# Editing a minibinder against Leeuwenhoekiella adenylate cyclase class 2

Target, adenylate cyclase class 2 from Leeuwenhoekiella: MYEVELKVKLEDYYATRKNILKIQPTSTILYEYFDRYYDLNNTLTSSEQELRLRTKTNLVTSQESHFLTFKDSPFDLYSKSKPEFESEIIDPIAIDSLLKKLNYKESLSYKKNCEVFNVVFENNELEVSLVKIRGLKDSFLEVETLSETLNNTSNLLKILHRYLTEIKLSESQICTAYYVDMFKEVREAE

Starting minibinder: MTKEELEAEVKAYRNFFESYFEDFKNPDNYRELYKNLLEFFKELIKRTGGTATEEDLEELMKKYF

In silico complex, binder last:
Amino acid sequence: MYEVELKVKLEDYYATRKNILKIQPTSTILYEYFDRYYDLNNTLTSSEQELRLRTKTNLVTSQESHFLTFKDSPFDLYSKSKPEFESEIIDPIAIDSLLKKLNYKESLSYKKNCEVFNVVFENNELEVSLVKIRGLKDSFLEVETLSETLNNTSNLLKILHRYLTEIKLSESQICTAYYVDMFKEVREAE
Amino acid sequence: MTKEELEAEVKAYRNFFESYFEDFKNPDNYRELYKNLLEFFKELIKRTGGTATEEDLEELMKKYF
Repeated sequence: MYEVELKVKLEDYYATRKNILKIQPTSTILYEYFDRYYDLNNTLTSSEQELRLRTKTNLVTSQESHFLTFKDSPFDLYSKSKPEFESEIIDPIAIDSLLKKLNYKESLSYKKNCEVFNVVFENNELEVSLVKIRGLKDSFLEVETLSETLNNTSNLLKILHRYLTEIKLSESQICTAYYVDMFKEVREAE
Repeated sequence: MTKEELEAEVKAYRNFFESYFEDFKNPDNYRELYKNLLEFFKELIKRTGGTATEEDLEELMKKYF
């Protein structure tokens, strides 16, 4: 699967939220994500690859689900969209132990709180997230969809740009930095 | 959805915004957020069906907001 994604640094969380709701999402869920990133001697980082163990907690029900995700190097340098390989897993403790036994080390972990909206726009299912990360000052929007083929990713990126315009976000607000790099900047400034 | 399920939704949204947004109690932000959440929960009740009413929602909003 190819993840087609845009990230936006928000100036006004509440105004953006209001604009998202005008399109009437098909669902809205409050999640906490606990993300752990693993690397082997900087091998993945040097290729712009990611290995992530995620726990999603539904903040209304307390139900947890867990995912192991590999994101390959970007196929689009502007959006930083990546091929994605993801599976739900049952036992995150076992997976953490497995990765550590293979000499992977946790390079970063953080929690992000997301208001996640599922939206149908131009006949495509979009996942739109309003994101707040503890330890980072800014709020973000992530809009994403999946493609089975690389050939369709260019069209899907155009649809994501039109969605951002529809919710009154400008292209100048698009953020290409990874969250991991934002944490490095925060730590270096301290 | 039931009234109990609606209460869980209202409480979770209150906690989410209170915990992560220091300006939540700013009167201008609060007033606009309150209106937005009220309409959001009304649509949620309508979409999910069940026994919860708009009167139940008004009671819960006053309790938590």

The structures and binding effects described here, however plausible, were computed rather than measured.

## Step 1: Phe17→Tyr + Glu32→Ile

Phe17→Tyr + Glu32→Ile left predicted affinity about the same. In the binder's first helix, Tyr17 kept the old ring's contacts with target Tyr13 and Tyr14 and added hydrogen bonds to target Arg17 and Glu115. However, binder Asn36 lost its bond to that arginine, possibly offsetting them. Position 32, in the second helix, had no steady target contact before or after. The starting design remained the current lead.

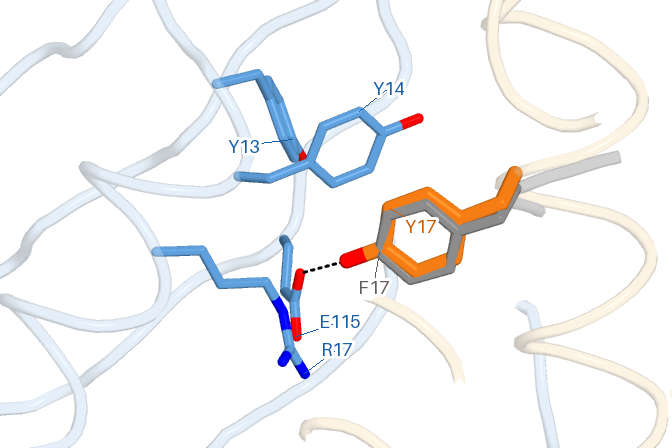
Phe17→Tyr beside target Tyr13, Tyr14, Arg17 and Glu115, with the old side chain gray, the new one orange and target residues blue. Each close-up shows one of several predicted models, with close polar atoms joined by dashes; the discussion ignores those that don't recur across predictions.

## Step 2: Phe16→Tyr + Asn36→Thr

With Phe16→Tyr + Asn36→Thr, computed binding went up. In the first helix, Tyr16 still lay against target Leu30, Asn113 and Cys114, but also reached Leu59 and hydrogen-bonded to the backbone of Asn113, Cys114 and Glu115. A hydroxyl can engage backbone groups that phenylalanine merely covers. In the second helix, Thr36 preserved the bond to target Arg17 and added contact with Leu21, plausibly through its methyl group. Either edit could have helped, and both entered the current lead.

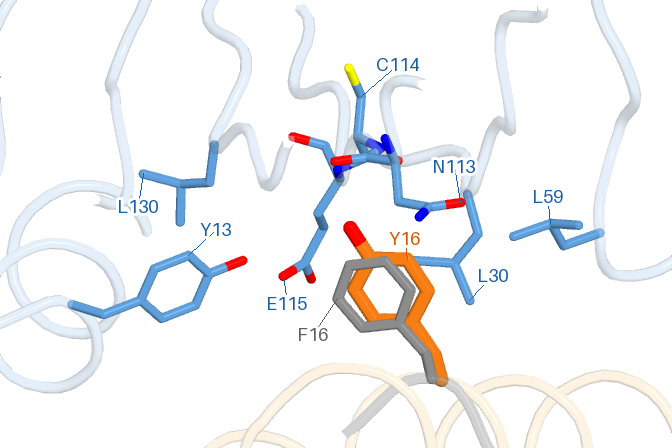
Phe16→Tyr among target Leu30, Leu59, Asn113, Cys114 and Glu115.

## Step 3: Tyr16→Leu + Phe40→Ile

Tyr16→Leu + Phe40→Ile ranked far worse. The variant could not be placed reliably on the target, so its contacts were unknown. Leucine lacks the ring and hydroxyl that binder Tyr16 had used, while isoleucine replaced a second-helix ring resting on target Thr28. Losing the backbone bonds was a plausible cost, though the edits were not separated. Neither was kept.

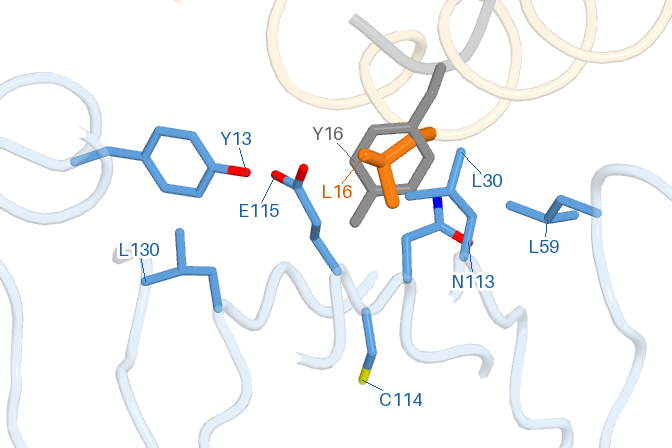
Tyr16→Leu near target Leu30, Leu59, Asn113, Cys114 and Glu115.

## Step 4: Leu33→Ala + Arg47→Met

Leu33→Ala + Arg47→Met brought a large predicted loss, with no dependable binding geometry. Binder Arg47 had hydrogen-bonded to the backbone of target Thr26, which methionine's side chain cannot do in the same way. Binder Leu33 had only grazed target Arg17, but shrinking it may have loosened the second helix. Both edits were dropped.

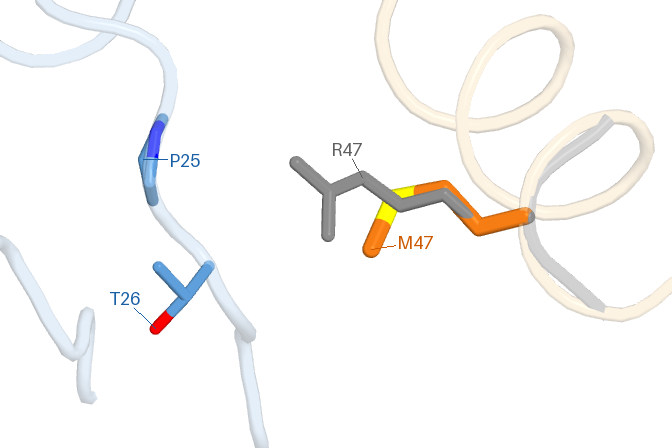
Arg47→Met near target Pro25 and Thr26, overlaid on the earlier pose.

## Step 5: Tyr13→Ala + Tyr16→Phe

Computed binding fell sharply with Tyr13→Ala + Tyr16→Phe, and the binder's placement became uncertain. Both first-helix tyrosines had contacted target Leu30. Alanine removed one ring, and phenylalanine removed the other's hydroxyl. Since the starting design had tolerated Phe16, the missing ring at binder position 13 was a reasonable suspect. The current lead stood.

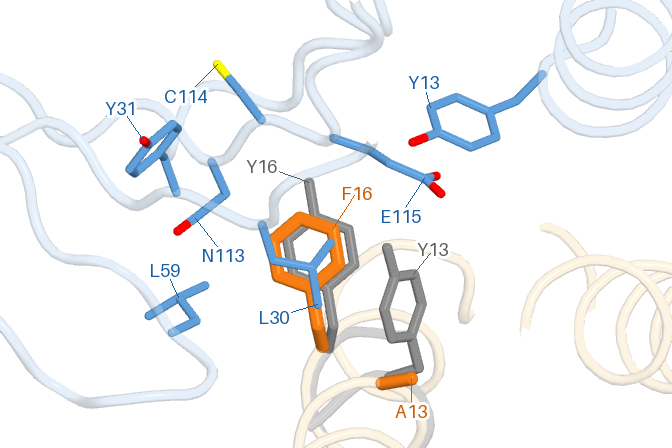
Tyr13→Ala + Tyr16→Phe near target Leu30, Leu59 and Asn113 to Glu115, overlaid on the earlier pose.

## Step 6: Lys35→Glu + Phe40→Gln

Lys35→Glu + Phe40→Gln gave a large predicted gain. Binder Gln40 retained the contact with target Thr28 and added a hydrogen bond to Arg17, whose charged tip suits an amide oxygen. Binder Tyr16 lost its backbone bond to target Glu115 but kept those to Asn113 and Cys114.

Position 35, also in the second helix, had no steady target contact with either side chain. Gln40 offered the more visible explanation, but the charge reversal might also have helped near the target's basic residues. Both edits joined the current lead.

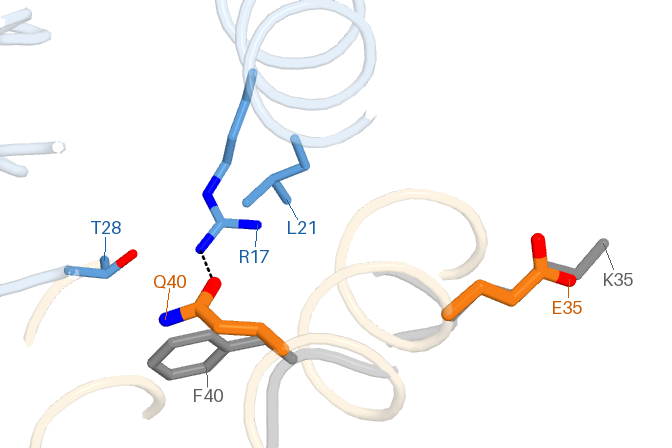
Lys35→Glu + Phe40→Gln with target Arg17, Leu21 and Thr28.

## Step 7: Lys25→Tyr + Glu32→Ile

Lys25→Tyr + Glu32→Ile was expected to reduce affinity greatly and yielded no trustworthy complex. Binder Lys25, in a loop, had made no steady target contact. Binder Glu32 had by now settled against target Tyr14 and Lys18, where its negative charge could complement the lysine. That might explain why Ile32 was tolerated in step 1, when the position was not engaged, but Tyr25 could also have been responsible. Neither was retained.

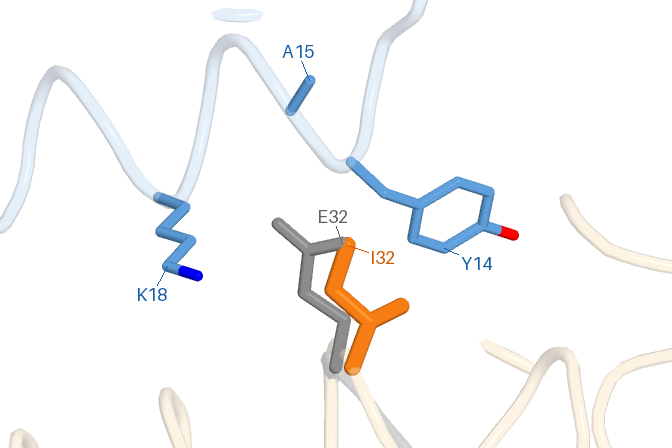
Glu32→Ile near target Tyr14, Ala15 and Lys18, overlaid on the earlier pose.

## Step 8: Phe24→Ala + Phe41→Leu

Phe24→Ala + Phe41→Leu ranked worse. In the binder's loop, Phe24 had only brushed target Tyr14, and Ala24 formed a backbone hydrogen bond to it. Position 41, in the second helix, had no steady target contact either way, while binder Leu37 lost touch with target Arg17. These changes explained little; the two rings may have supported the binder's own fold. The current lead kept both phenylalanines.

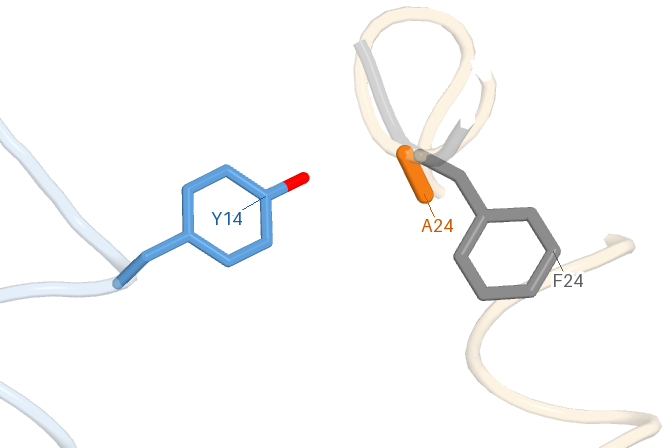
Phe24→Ala beside target Tyr14.

## Step 9: Phe21→Leu + Asp23→Asn

A steep predicted loss followed Phe21→Leu + Asp23→Asn, leaving the binding arrangement unresolved. In the binder's loop, Phe21 had lain against target Tyr13 and Lys132, and Asp23 had hydrogen-bonded to target Tyr14. Leucine offers less flat surface, and asparagine is a weaker hydrogen-bond acceptor than aspartate. Either could have mattered, and the pair was discarded.

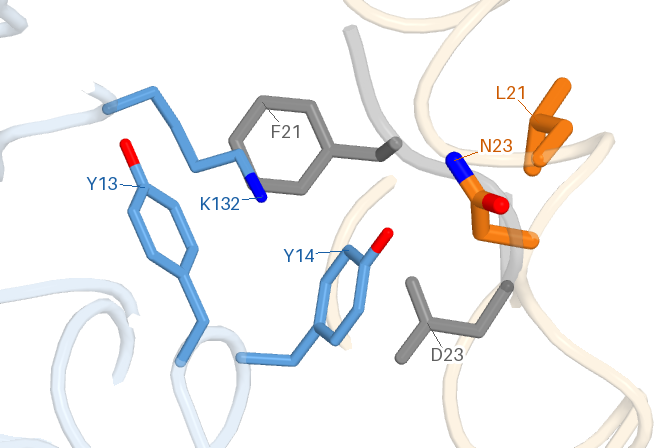
Phe21→Leu + Asp23→Asn near target Tyr13, Tyr14 and Lys132, overlaid on the earlier pose.

## Step 10: Tyr13→Gln + Glu32→Trp

Tyr13→Gln + Glu32→Trp sent computed binding far down, with no reliable placement. Glutamine removed the binder's ring beside target Leu30. Tryptophan put a bulky, uncharged group where glutamate had met target Tyr14 and Lys18. Lost nonpolar contact, lost charge and crowding were all possible causes. The current lead was unchanged.

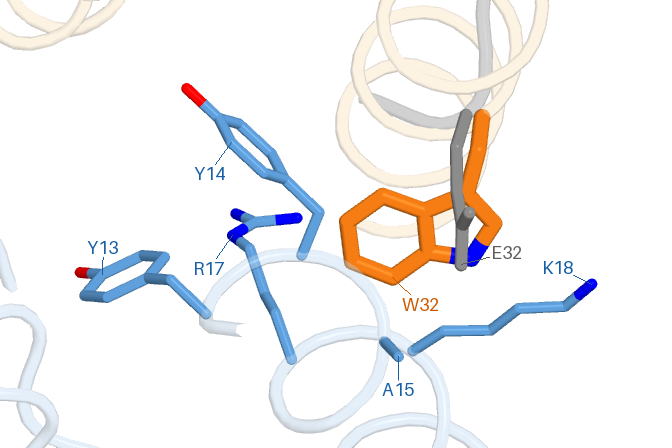
Glu32→Trp near target Tyr14, Arg17 and Lys18, overlaid on the earlier pose.

## Step 11: Glu9→Ile + Tyr16→Ile

Glu9→Ile + Tyr16→Ile ranked far worse, and the binder shifted on the target. In the first helix, Ile9 only skimmed target Val60, which Glu9 had rested against. Ile16 touched just Leu59, without the tyrosine's backbone bonds or other contacts. Binder Phe17 also left target Tyr13 and Tyr14.

New hydrogen bonds, from binder Ser19 to target Arg134 and binder Tyr20 to target Glu32, apparently did not compensate. The shift suggested that Tyr16 helped hold the helix in position. Neither edit was carried forward.

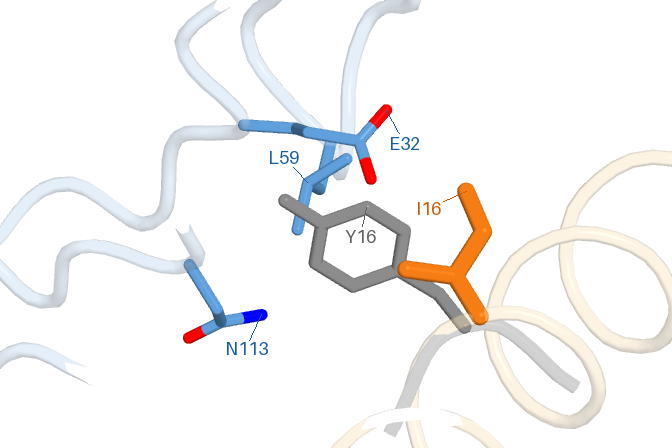
Tyr16→Ile near target Glu32, Leu59 and Asn113, with the old binder overlaid on the new pose.

## Step 12: Ala12→Ser + Asp23→Ser

For Ala12→Ser + Asp23→Ser, the predicted loss was large and the complex ill-defined. Binder Ala12 had sat against target Val60, a nonpolar neighbor with little to offer a hydroxyl. Ser23 was shorter than the aspartate that had bonded to target Tyr14, and uncharged. Their separate effects were unknown, and both were set aside.

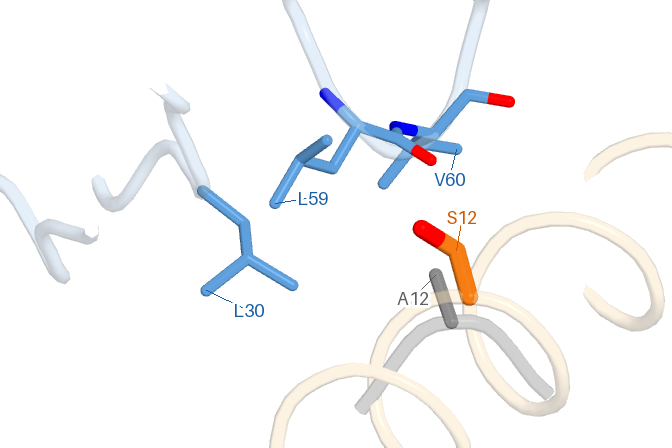
Ala12→Ser near target Leu30, Leu59 and Val60, overlaid on the earlier pose.

## Step 13: Glu9→Asp + Asp23→Glu

Glu9→Asp + Asp23→Glu was expected to reduce affinity, despite preserving both charges. Binder Asp9 still touched target Val60. Binder Glu23 stayed against target Tyr14 but lacked the hydrogen bond, suggesting that length mattered there as well as charge. Elsewhere, binder Arg47 lost its backbone bond to target Thr26, while binder Tyr16 regained its bond to target Glu115. The variant did not replace the current lead.

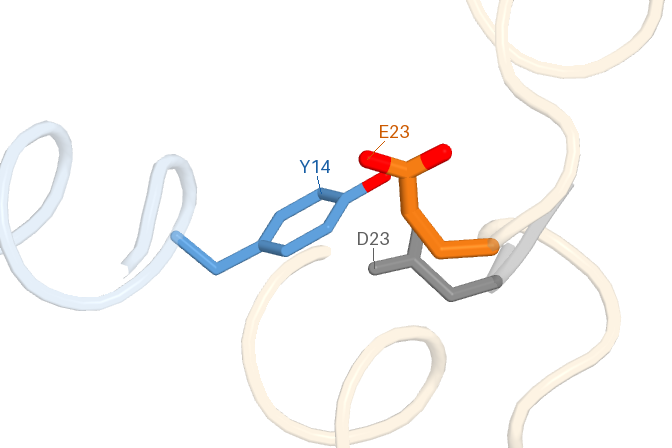
Asp23→Glu beside target Tyr14.

## Step 14: Tyr13→Asp + Phe17→Leu

Computed binding dropped heavily with Tyr13→Asp + Phe17→Leu, and no credible arrangement emerged. Aspartate put a charge where the binder's ring had met nonpolar target Leu30. Leucine replaced the ring that had contacted target Tyr13, Tyr14 and Glu115. The first helix probably lost useful packing surface, and neither edit was adopted.

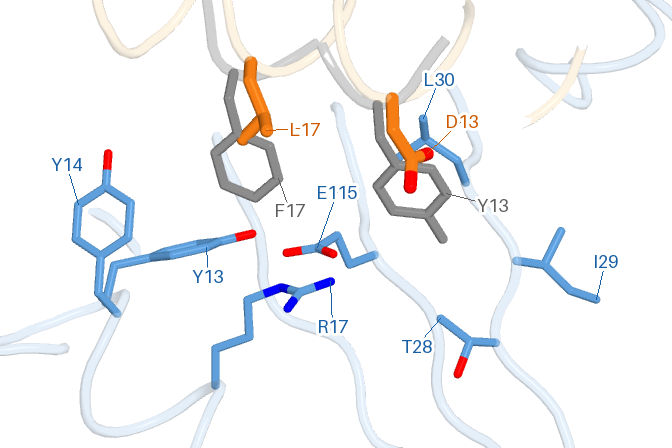
Tyr13→Asp + Phe17→Leu near target Tyr13, Tyr14, Leu30 and Glu115, overlaid on the earlier pose.

## Step 15: Tyr13→Phe + Phe24→Val

Tyr13→Phe + Phe24→Val also ranked far worse, without a well-defined position on the target. Binder Phe13 retained a ring, and the tyrosine had shown no hydrogen bond to the target, so its contact with Leu30 did not explain the result. Valine at binder position 24, like alanine earlier, might have weakened the loop's internal support. Both edits were left out.

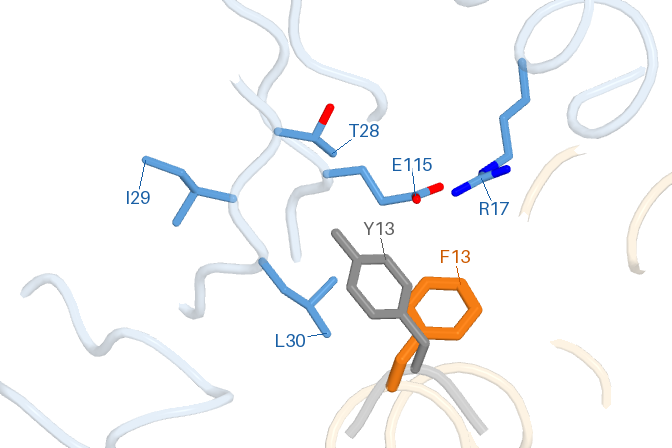
Tyr13→Phe near target Thr28, Leu30 and Glu115, overlaid on the earlier pose.

## The final design

The best design came from step 6 and carried Phe16→Tyr + Lys35→Glu + Asn36→Thr + Phe40→Gln. It ranked far better than the start, with a confidently predicted interface.

Final minibinder: MTKEELEAEVKAYRNYFESYFEDFKNPDNYRELYETLLEQFKELIKRTGGTATEEDLEELMKKYF

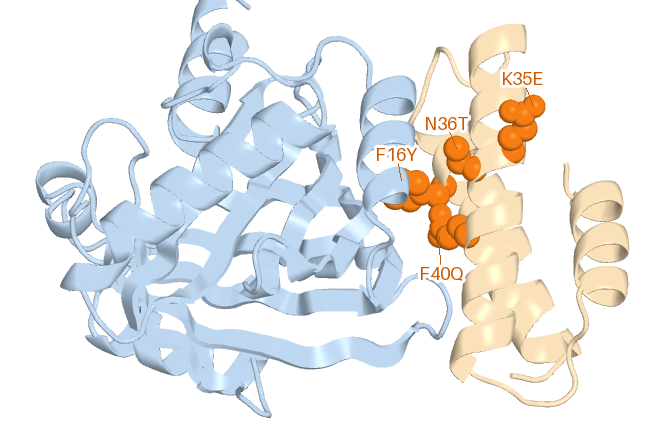
The final complex, with the target pale blue, the binder pale orange and side chains that differ from the start as orange spheres.

## What this target wants from a binder

Along the binder's first helix and loop, the predictions favored aromatic side chains: Tyr13 against target Leu30, Tyr16 bonding to the backbone of target Asn113 and Cys114, and Phe17 and Phe21 against target Tyr13. Binder Tyr20, never edited, bonded to target Arg134. Small, nonpolar Ala12 suited target Val60, and short, acidic Asp23 suited target Tyr14.

Along the second helix, they favored polar partners for a basic patch: Thr36 and Gln40 bonding to target Arg17, and Glu32 beside target Lys18. Binder Arg47 reached the backbone of target Thr26, while Glu35 came with a predicted gain despite having no steady contact.

The predictions argued against aliphatic replacements for the interface rings, changes to binder Tyr13 or Asp23, and shrinking binder Leu33, Phe24 or Phe41, which may support the fold. Because every edit was tested in a pair, these preferences for individual positions remained inferences.